# Shaping a nanobody for a Pyrobaculum RNA-binding domain

How does a binder grip a surface where charged and hydrophobic side chains lie side by side? Burying nonpolar groups pays, but any charge stripped of water needs a new partner. Our target, an RNA-binding domain-containing protein from Pyrobaculum, poses this problem.

Target: MRVEAVVEVRLTEDKNKVLKALENVFTPTSIEERRGDTGVVLVATCDGSECLEKMRGAIWRQGIQDAARGVISRGIVGEDTVVFSINKQAAYVGVVSFVTEPGESPLGPITFTVRTRDVRQFLDWLAPRTYRGKVYYQAPPPD

Starting nanobody: DVQLVESGGGLVQPGGSLRLSCAASESISGYLVMAWYRQGPGEQRELVAVILHDDSTSYADSVKGRFTISRDNAKNMVYLLMSNLRPEDTAVYYCNRPFGGPWGQGTQVTVSS

Here is the predicted structure of the unmutated complex.
Amino acid sequence: MRVEAVVEVRLTEDKNKVLKALENVFTPTSIEERRGDTGVVLVATCDGSECLEKMRGAIWRQGIQDAARGVISRGIVGEDTVVFSINKQAAYVGVVSFVTEPGESPLGPITFTVRTRDVRQFLDWLAPRTYRGKVYYQAPPPD
Amino acid sequence: DVQLVESGGGLVQPGGSLRLSCAASESISGYLVMAWYRQGPGEQRELVAVILHDDSTSYADSVKGRFTISRDNAKNMVYLLMSNLRPEDTAVYYCNRPFGGPWGQGTQVTVSS
């Protein structure tokens, strides 16, 4: 499993706060800074399911596994790729809030691209279905 | 922020080819994930092709082997080369960053004999 997270740091933003937002939901092994037109862009990468353990934890604490599964499923491309986005300001306070409509995140979202051999196992691991608010099956970490 | 204008659609016979273009108002460097979507009559908008940060690509099964996404960062352009077109490819095509900004007007592709 390979994960890439991309987030803009607008000229009006504090880069350290945007880094905190990213690190609240993601554990990168590499972060590149690139100059964008509206500021700096952070490109963070990591291999393995460990990258998203913080995000998984937040989704489960918030009790949003079913909603997260619905949103993330719409970002599936082919058999091996998932693309989804979250609100940067919510992430700063440790909350996962998915961006589903244009303009919901005026300072730009954090966009995740996940490459994995088994997208369904990834979904089952990250955002399992619930029954009466409980998780009854915990999928193993994807590859 | 970034405005995207799609073009290059038209009426084409089955088996034909088209190249769609997406002009960005600002720089689209190699760090941005760019995508093409389509919406057929009465259908939900679906993700068709994506080009990732490292220029790797992924495609929906319905278009794999027939469509090619590419970009030219120097020209601020994203392209979708469509070949061997079928009637089921009839749709309005949109480019965007995944959930990045408002949708453009799109470009209509119609495949009919």
């Amino acid at each position: 499993m390979r994960v890439e997270a991309v987030v803009e740091v607008r000229l009006t933003e504090d880069k350290n706060k945007v880094l905190k937002a990213l690190e609240n939901v993601f554990t990168p092994t590499s972060i590149e800074e690139r100059r964008g037109d509206t500021g700096v862009v952070l490109v963070a990468t990591c291999d393995g399911s460990e990258c998203l353990e913080k995000m998984r934890g937040a989704i489960w604490r918030q009790g949003i596994q079913d909603a997260a599964r619905g949103v993330i499923s719409r970002g599936i491309v082919g058999e091996d790729t998932v693309v989804f986005s979250i609100n940067k300001q919510a992430a700063y306070v440790g909350v996962v809030s998915f961006v589903t409509e244009p303009g919901e995140s005026p300072l730009g979202p954090i966009t995740f691209t996940v490459r994995t051999r088994d997208v369904r196992q990834f979904l089952d691991w990250l955002a399992p279905r619930t029954y009466r608010g409980k998780v009854y099956y915990q999928a193993p970490p994807p590859d | 922020d970034v405005q995207l204008v799609e073009s290059g659609g038209g009426l084409v016979q089955p088996g034909g080819s088209l190249r769609l273009s997406c002009a960005a108002s600002e720089s689209i460097s190699g760090y941005l994930v760019m995508a093409w979507y389509r919406q057929g009559p009465g259908e939900q908008r679906e993700l068709v092709a994506v080009i990732l940060h490292d220029d790797s690509t992924s495609y929906a099964d319905s278009v794999k082997g027939r469509f090619t996404i590419s970009r030219d960062n120097a020209k601020n352009m994203v392209y979708l080369l469509m070949s061997n077109l079928r009637p089921e490819d009839t749709a309005v095509y949109y480019c965007n960053r995944p959930f990045g900004g408002p949708w453009g007007q799109g470009t209509q592709v119609t495949v009919s004999s």

Every structure and outcome here is computed, so even a believable effect on binding remains a prediction. Numbering runs sequentially along each chain, without antibody conventions. Each variant alters the incumbent, the best nanobody so far. The starting design has no reliably modelled binding position.

## Variant 1

Q: What does p.Pro98Ala do in CDR3?

A: It ranks worse. Removing proline's ring frees the backbone, but neither version docks convincingly, so contacts offer no explanation.

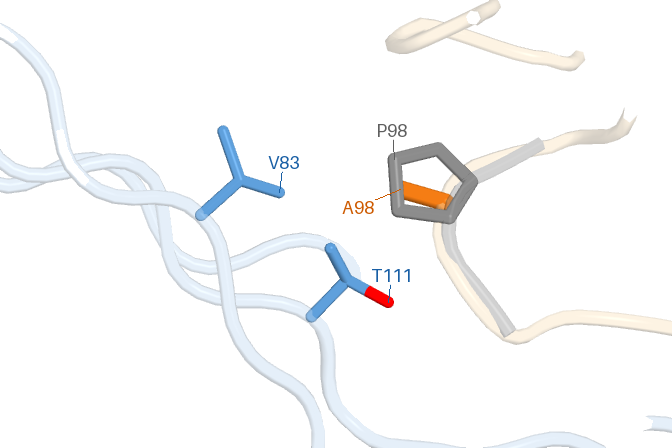
The p.Pro98Ala change near target Val83 and Thr111, with the old side chain gray, the new one orange and target residues blue. In every panel, a dashed line is a polar contact in that particular model; only those that persist from model to model count as bonds in the text.

## Variant 2

Q: And p.Phe99Leu, next door?

A: Predicted affinity is lower. An aromatic ring becomes a smaller branched side chain, and the placement stays uncertain.

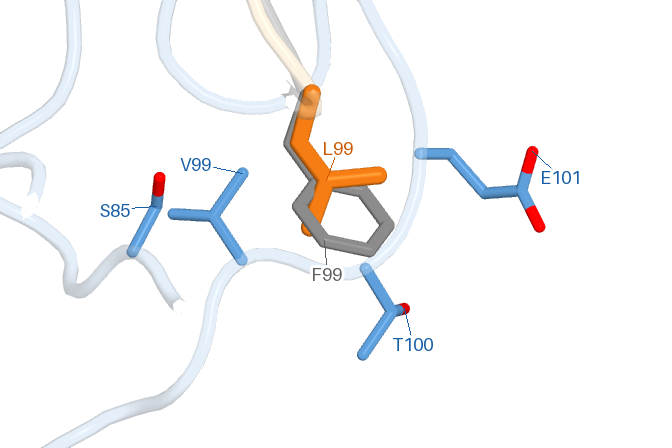
The p.Phe99Leu change beside target Ser85, Val99, Thr100 and Glu101.

## Variant 3

Q: How does p.His53Asp fare in CDR2?

A: It comes out behind in the prediction. It adds a negative charge, but there is no dependable interface to interpret.

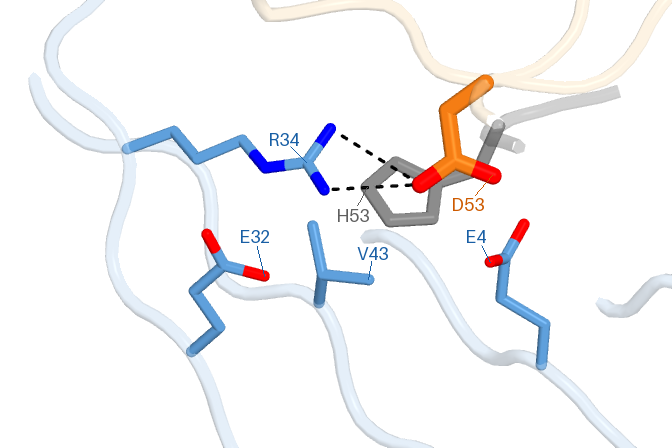
The p.His53Asp change with target Glu4, Arg34 and Val43.

## Variant 4

Q: What about p.Arg97Lys in CDR3?

A: This ranks lower. The positive charge survives without arginine's broad guanidinium group, and docking remains unresolved.

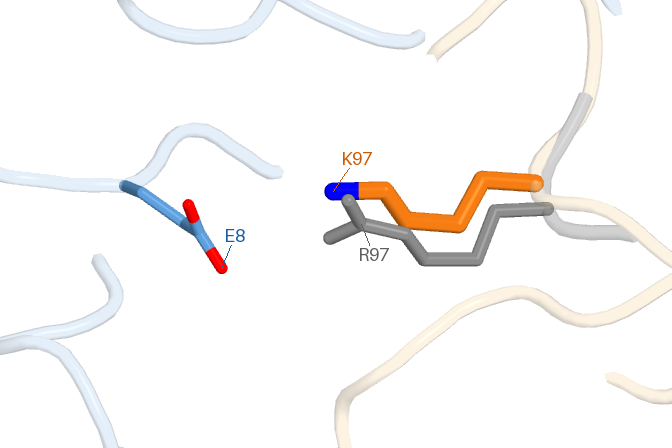
The p.Arg97Lys change near target Glu8.

## Variant 5

Q: What follows from p.Ser58Met in CDR2?

A: The variant ranks worse. A long, nonpolar side chain replaces a short hydroxyl without settling the complex.

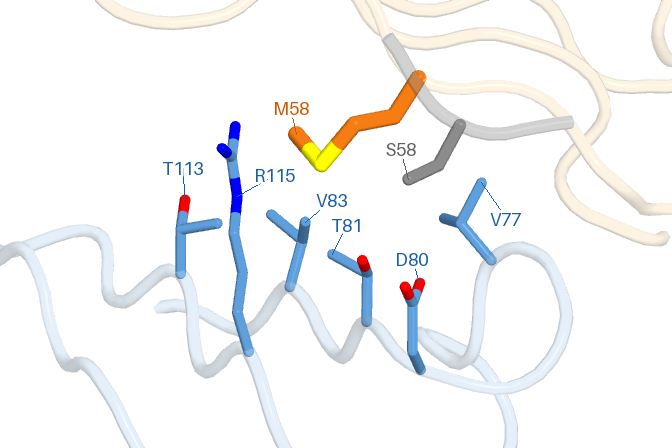
The p.Ser58Met change with target Val77, Thr81 and Val83.

## Variant 6

Q: Suppose we combine p.Gly30Tyr and p.Tyr31Val in CDR1 with p.Ser56Asp in CDR2?

A: Predicted affinity is lower. The aromatic ring shifts one position and an acid appears, but no trustworthy contacts emerge. The starting design remains the incumbent.

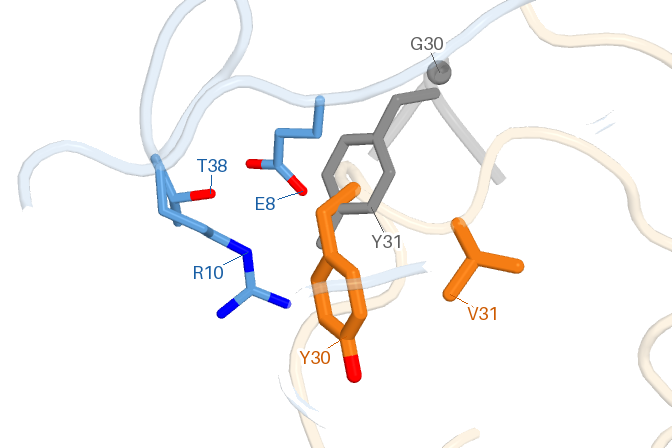
The p.Gly30Tyr and p.Tyr31Val changes near target Glu8, Arg10 and Thr38, with the old binder overlaid on the new pose.

## Variant 7

Q: What do p.Gly30Ile in CDR1 and p.Gly101Asp in CDR3 do together?

A: They rank far better, giving a new incumbent. A credible pose appears, yet binder Ile30 has no consistent partner and Asp101 only grazes target Pro102. Replacing two glycines may restrain the loops, but direct contacts do not explain the gain.

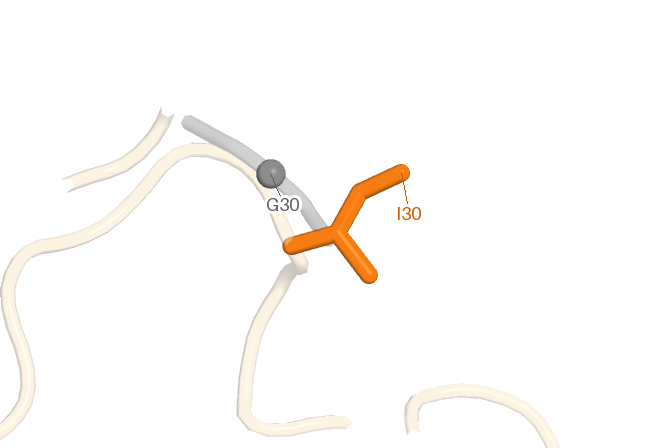
The p.Gly30Ile change, with no target residue close enough to draw.

## Variant 8

Q: How does CDR3 respond to p.Pro98Val with p.Phe99Trp?

A: Predicted affinity is much higher, and both are kept. Binder Val98 retains proline's contacts with target Val83 and Thr111 and the backbone hydrogen bond to Ser85, while adding Phe84. Binder Trp99 extends phenylalanine's coverage of target Val99, Thr100 and Glu101 to Pro102.

Binder Tyr31 also gains a hydrogen bond to target Glu8. Broader packing probably helps, though neither change can take sole credit.

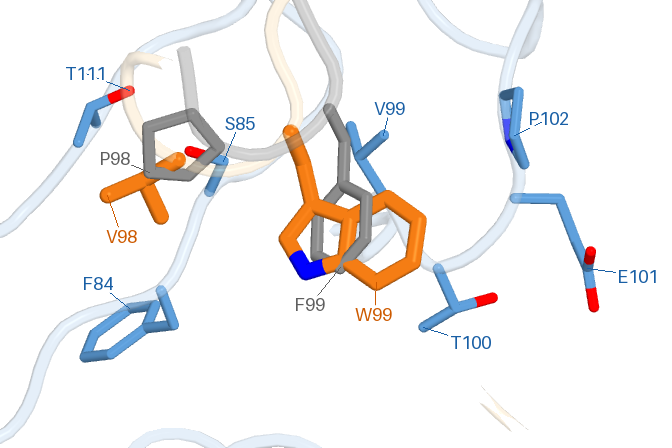
The p.Pro98Val and p.Phe99Trp changes with target Phe84, Thr111 and the Val99–Pro102 loop.

## Variant 9

Q: What happens with p.Arg97Met?

A: It ranks far lower. Binder Arg97 forms a salt bridge with target Glu8, despite the like charge of target Arg10 nearby. Methionine makes no lasting contact, and binder Tyr31 loses Glu8 too. The bridge seems worth the repulsion, though the earlier lysine variant cautions that charge alone may not suffice.

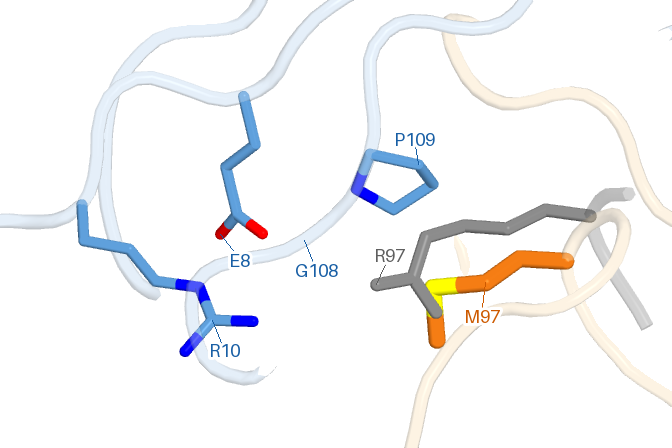
The p.Arg97Met change with target Glu8, Arg10 and Pro109.

## Variant 10

Q: Where do p.Leu52Ser, p.Asp54Glu and p.Ser56Thr in CDR2 leave us?

A: Far behind in the prediction. Binder Leu52 lies against target Thr113 and Arg115, whereas serine merely brushes Glu4. Binder Glu54 loses aspartate's faint touch on target Arg115, and Thr56 contacts that arginine without serine's hydrogen bond. Together they appear to loosen the hold around it.

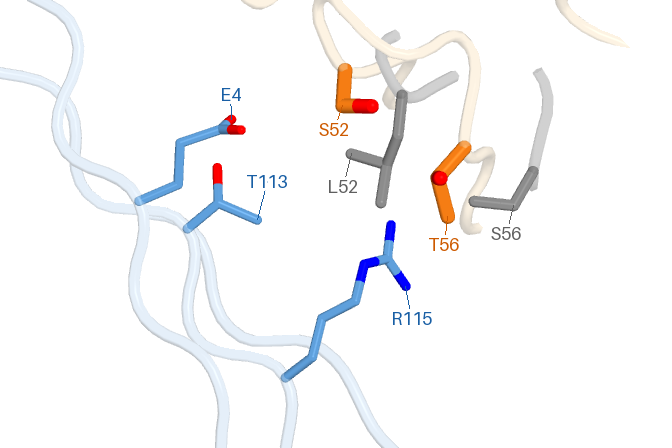
The p.Leu52Ser and p.Ser56Thr changes with target Glu4, Thr113 and Arg115.

## Variant 11

Q: What of p.Arg97Tyr, p.Val98Gln and p.Asp101Leu, all in CDR3?

A: The variant ranks far worse and no longer docks reliably. In the incumbent, Arg97 supplies the salt bridge and Val98 the nonpolar packing, while Asp101 by now hydrogen-bonds to the backbone of target Gly103, Glu104 and Ser105. All three lose their chemical character at once, so blame cannot be apportioned.

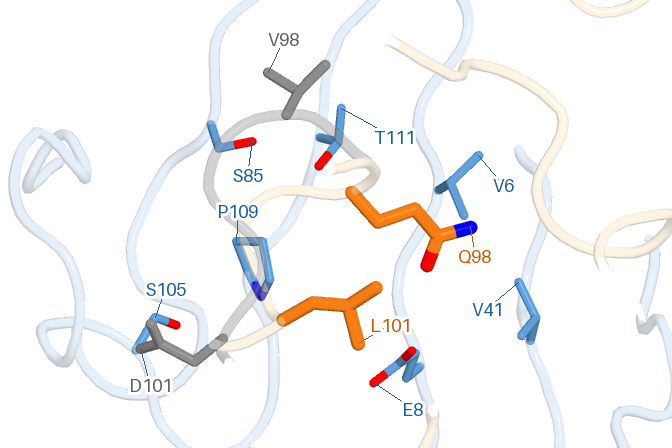
The p.Val98Gln and p.Asp101Leu changes near target Ser85, Ser105 and Thr111, with the variant overlaid on the earlier pose.

## Variant 12

Q: How does p.Tyr31Leu fare in CDR1?

A: Predicted affinity is lower. Binder Tyr31 both touches and hydrogen-bonds to target Glu8. Leucine, lacking ring and hydroxyl, only skims target Arg34, Arg35, Gly36 and Val41. Losing that polar partnership is a likely cost.

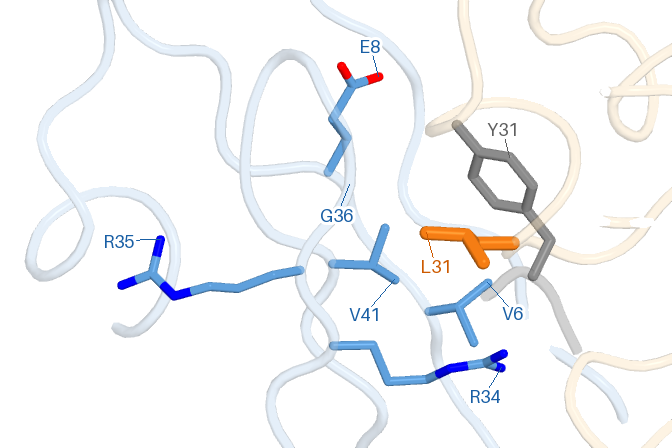
The p.Tyr31Leu change with target Glu8, Arg34 and Val41.

## Variant 13

Q: What does one methyl group do, in CDR3's p.Gly100Ala?

A: It ranks higher and becomes the incumbent. Glycine scarcely reaches target Pro109, while alanine rests against its ring. Binder Tyr31 also picks up target Val41, although binder Gln44 loses a hydrogen bond to target Arg74. The methyl plausibly fills a small nonpolar gap.

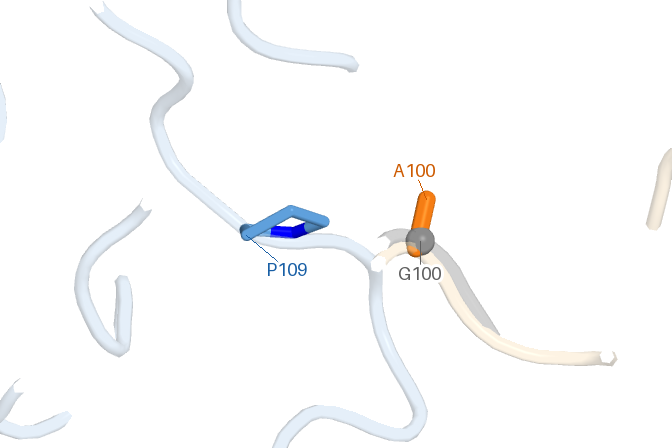
The p.Gly100Ala change beside target Pro109.

## Variant 14

Q: What comes of p.Ile30Leu with p.Asp101Ser?

A: They rank much worse. Binder Ile30 now touches target Arg34 and Val41, and leucine trades Arg34 for Gly39. Binder Ser101 only grazes target Pro102, giving up aspartate's hydrogen bonds to the loop backbone. The salt bridge from binder Asp1 to target Arg10 also disappears. The missing carboxylate is a reasonable suspect, but it is not tested alone.

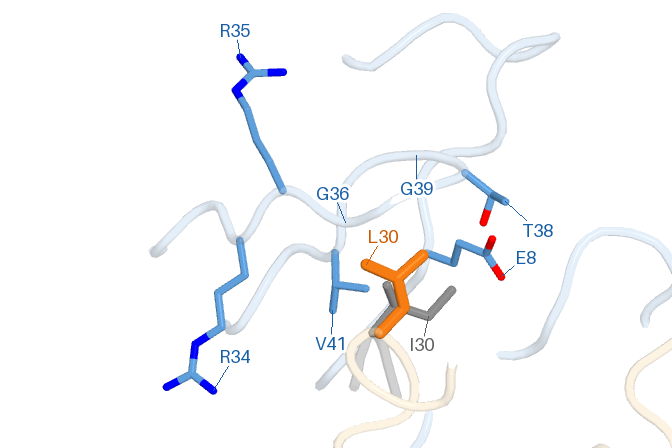
The p.Ile30Leu change with target Arg34, Gly39 and Val41, with the old binder overlaid on the new pose.

## Variant 15

Q: And p.Trp99Asn with p.Asp101Gly?

A: Predicted affinity is far lower. Where tryptophan covers target Val99 through Pro102, asparagine just reaches Val99. Binder Gly101 has no side chain to accept backbone hydrogen bonds. The pair seems to surrender both holds on this target loop.

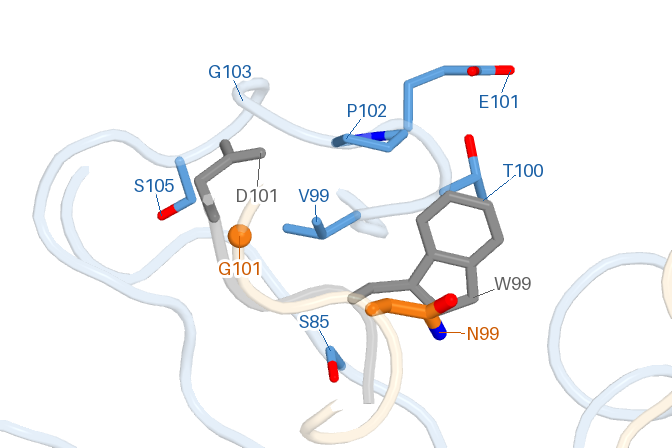
The p.Trp99Asn and p.Asp101Gly changes along the target loop from Val99 to Ser105.

## Variant 16

Q: How do p.Leu32Pro in CDR1 and p.His53Ser and p.Ser58Ala in CDR2 combine?

A: They come out ahead in the prediction, and all are carried forward. Binder Pro32 keeps leucine's contacts with target Val6 and Val43 but leaves Glu4. Binder Ser53 preserves histidine's hydrogen bond to that glutamate with less bulk, and Ala58 still meets target Val77.

Binder Trp99 gains a backbone hydrogen bond to target Ser105. Less crowding or a stiffer CDR1 may help, though the contacts single out no cause.

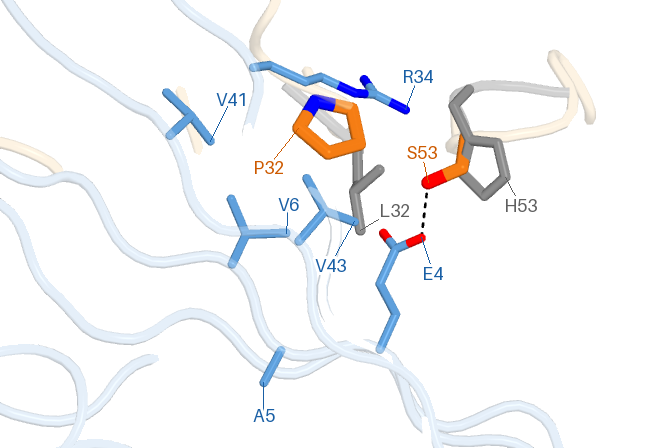
The p.Leu32Pro and p.His53Ser changes with target Glu4, Val6 and Val43.

## Variant 17

Q: What do p.Leu52Arg, p.Thr57Ser and p.Ala58Asn do in CDR2?

A: They rank lower. Binder Arg52 replaces leucine's packing with a positive charge near target Arg115, and position 57 stays out of steady contact. Binder Asn58 adds a hydrogen bond to the backbone of target Val77, but Ser53 switches from target Glu4 to Arg34. Repulsion and lost packing may outweigh the additions.

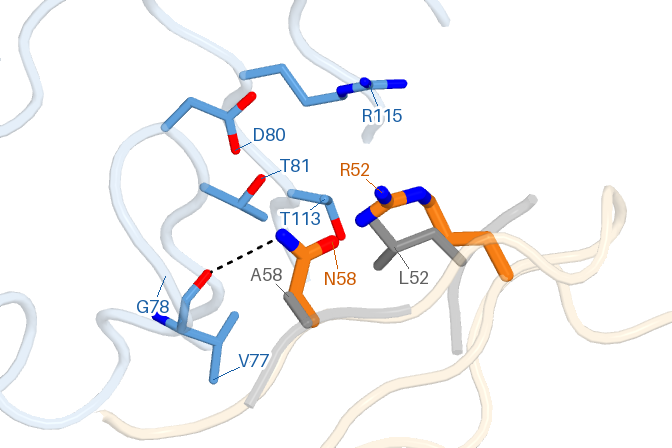
The p.Leu52Arg and p.Ala58Asn changes with target Val77, Thr113 and Arg115.

## What this target wants

Variant 16 is best overall, ranking far above the start, with a confidently modelled interface.

Final nanobody: DVQLVESGGGLVQPGGSLRLSCAASESISIYPVMAWYRQGPGEQRELVAVILSDDSTAYADSVKGRFTISRDNAKNMVYLLMSNLRPEDTAVYYCNRVWADPWGQGTQVTVSS

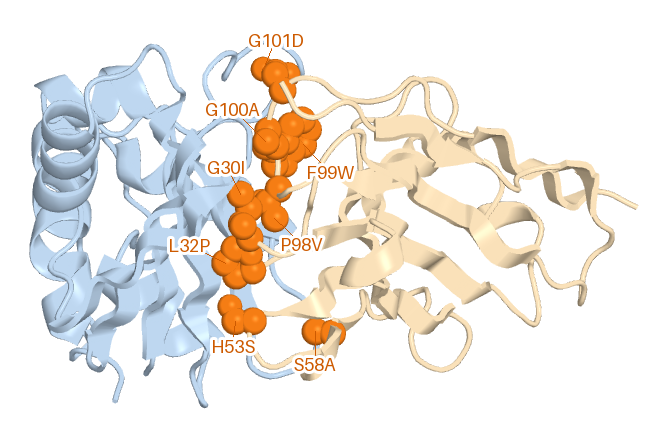
The final complex, with the target pale blue, the binder pale orange and side chains that differ from the start as orange spheres.

The predictions favor a CDR3 with varied chemistry. Binder Arg97 pairs with target Glu8, nonpolar Val98 meets the strands, and broad Trp99 covers target Val99 through Pro102. Small Ala100 fits against target Pro109, while Asp101 offers a carboxylate to the backbone of target Gly103 through Ser105.

In CDR1, they favor Ile30, Tyr31 and Pro32 across target Val41, Glu8, Val6 and Val43. In CDR2, they favor hydrophobic Leu52 against target Thr113 and Arg115, a compact hydrogen-bonding residue at 53 and a small one at 58. Framework salt bridges, from binder Asp1 to target Arg10 and binder Lys64 to target Glu79, complete the modelled grip.

They disfavor removing the charge at binder 97 or the tyrosine at 31. With less certainty, since those changes come in groups, they also disfavor shrinking 99 to a polar residue, losing the acid at 101 and making 52 polar or positive.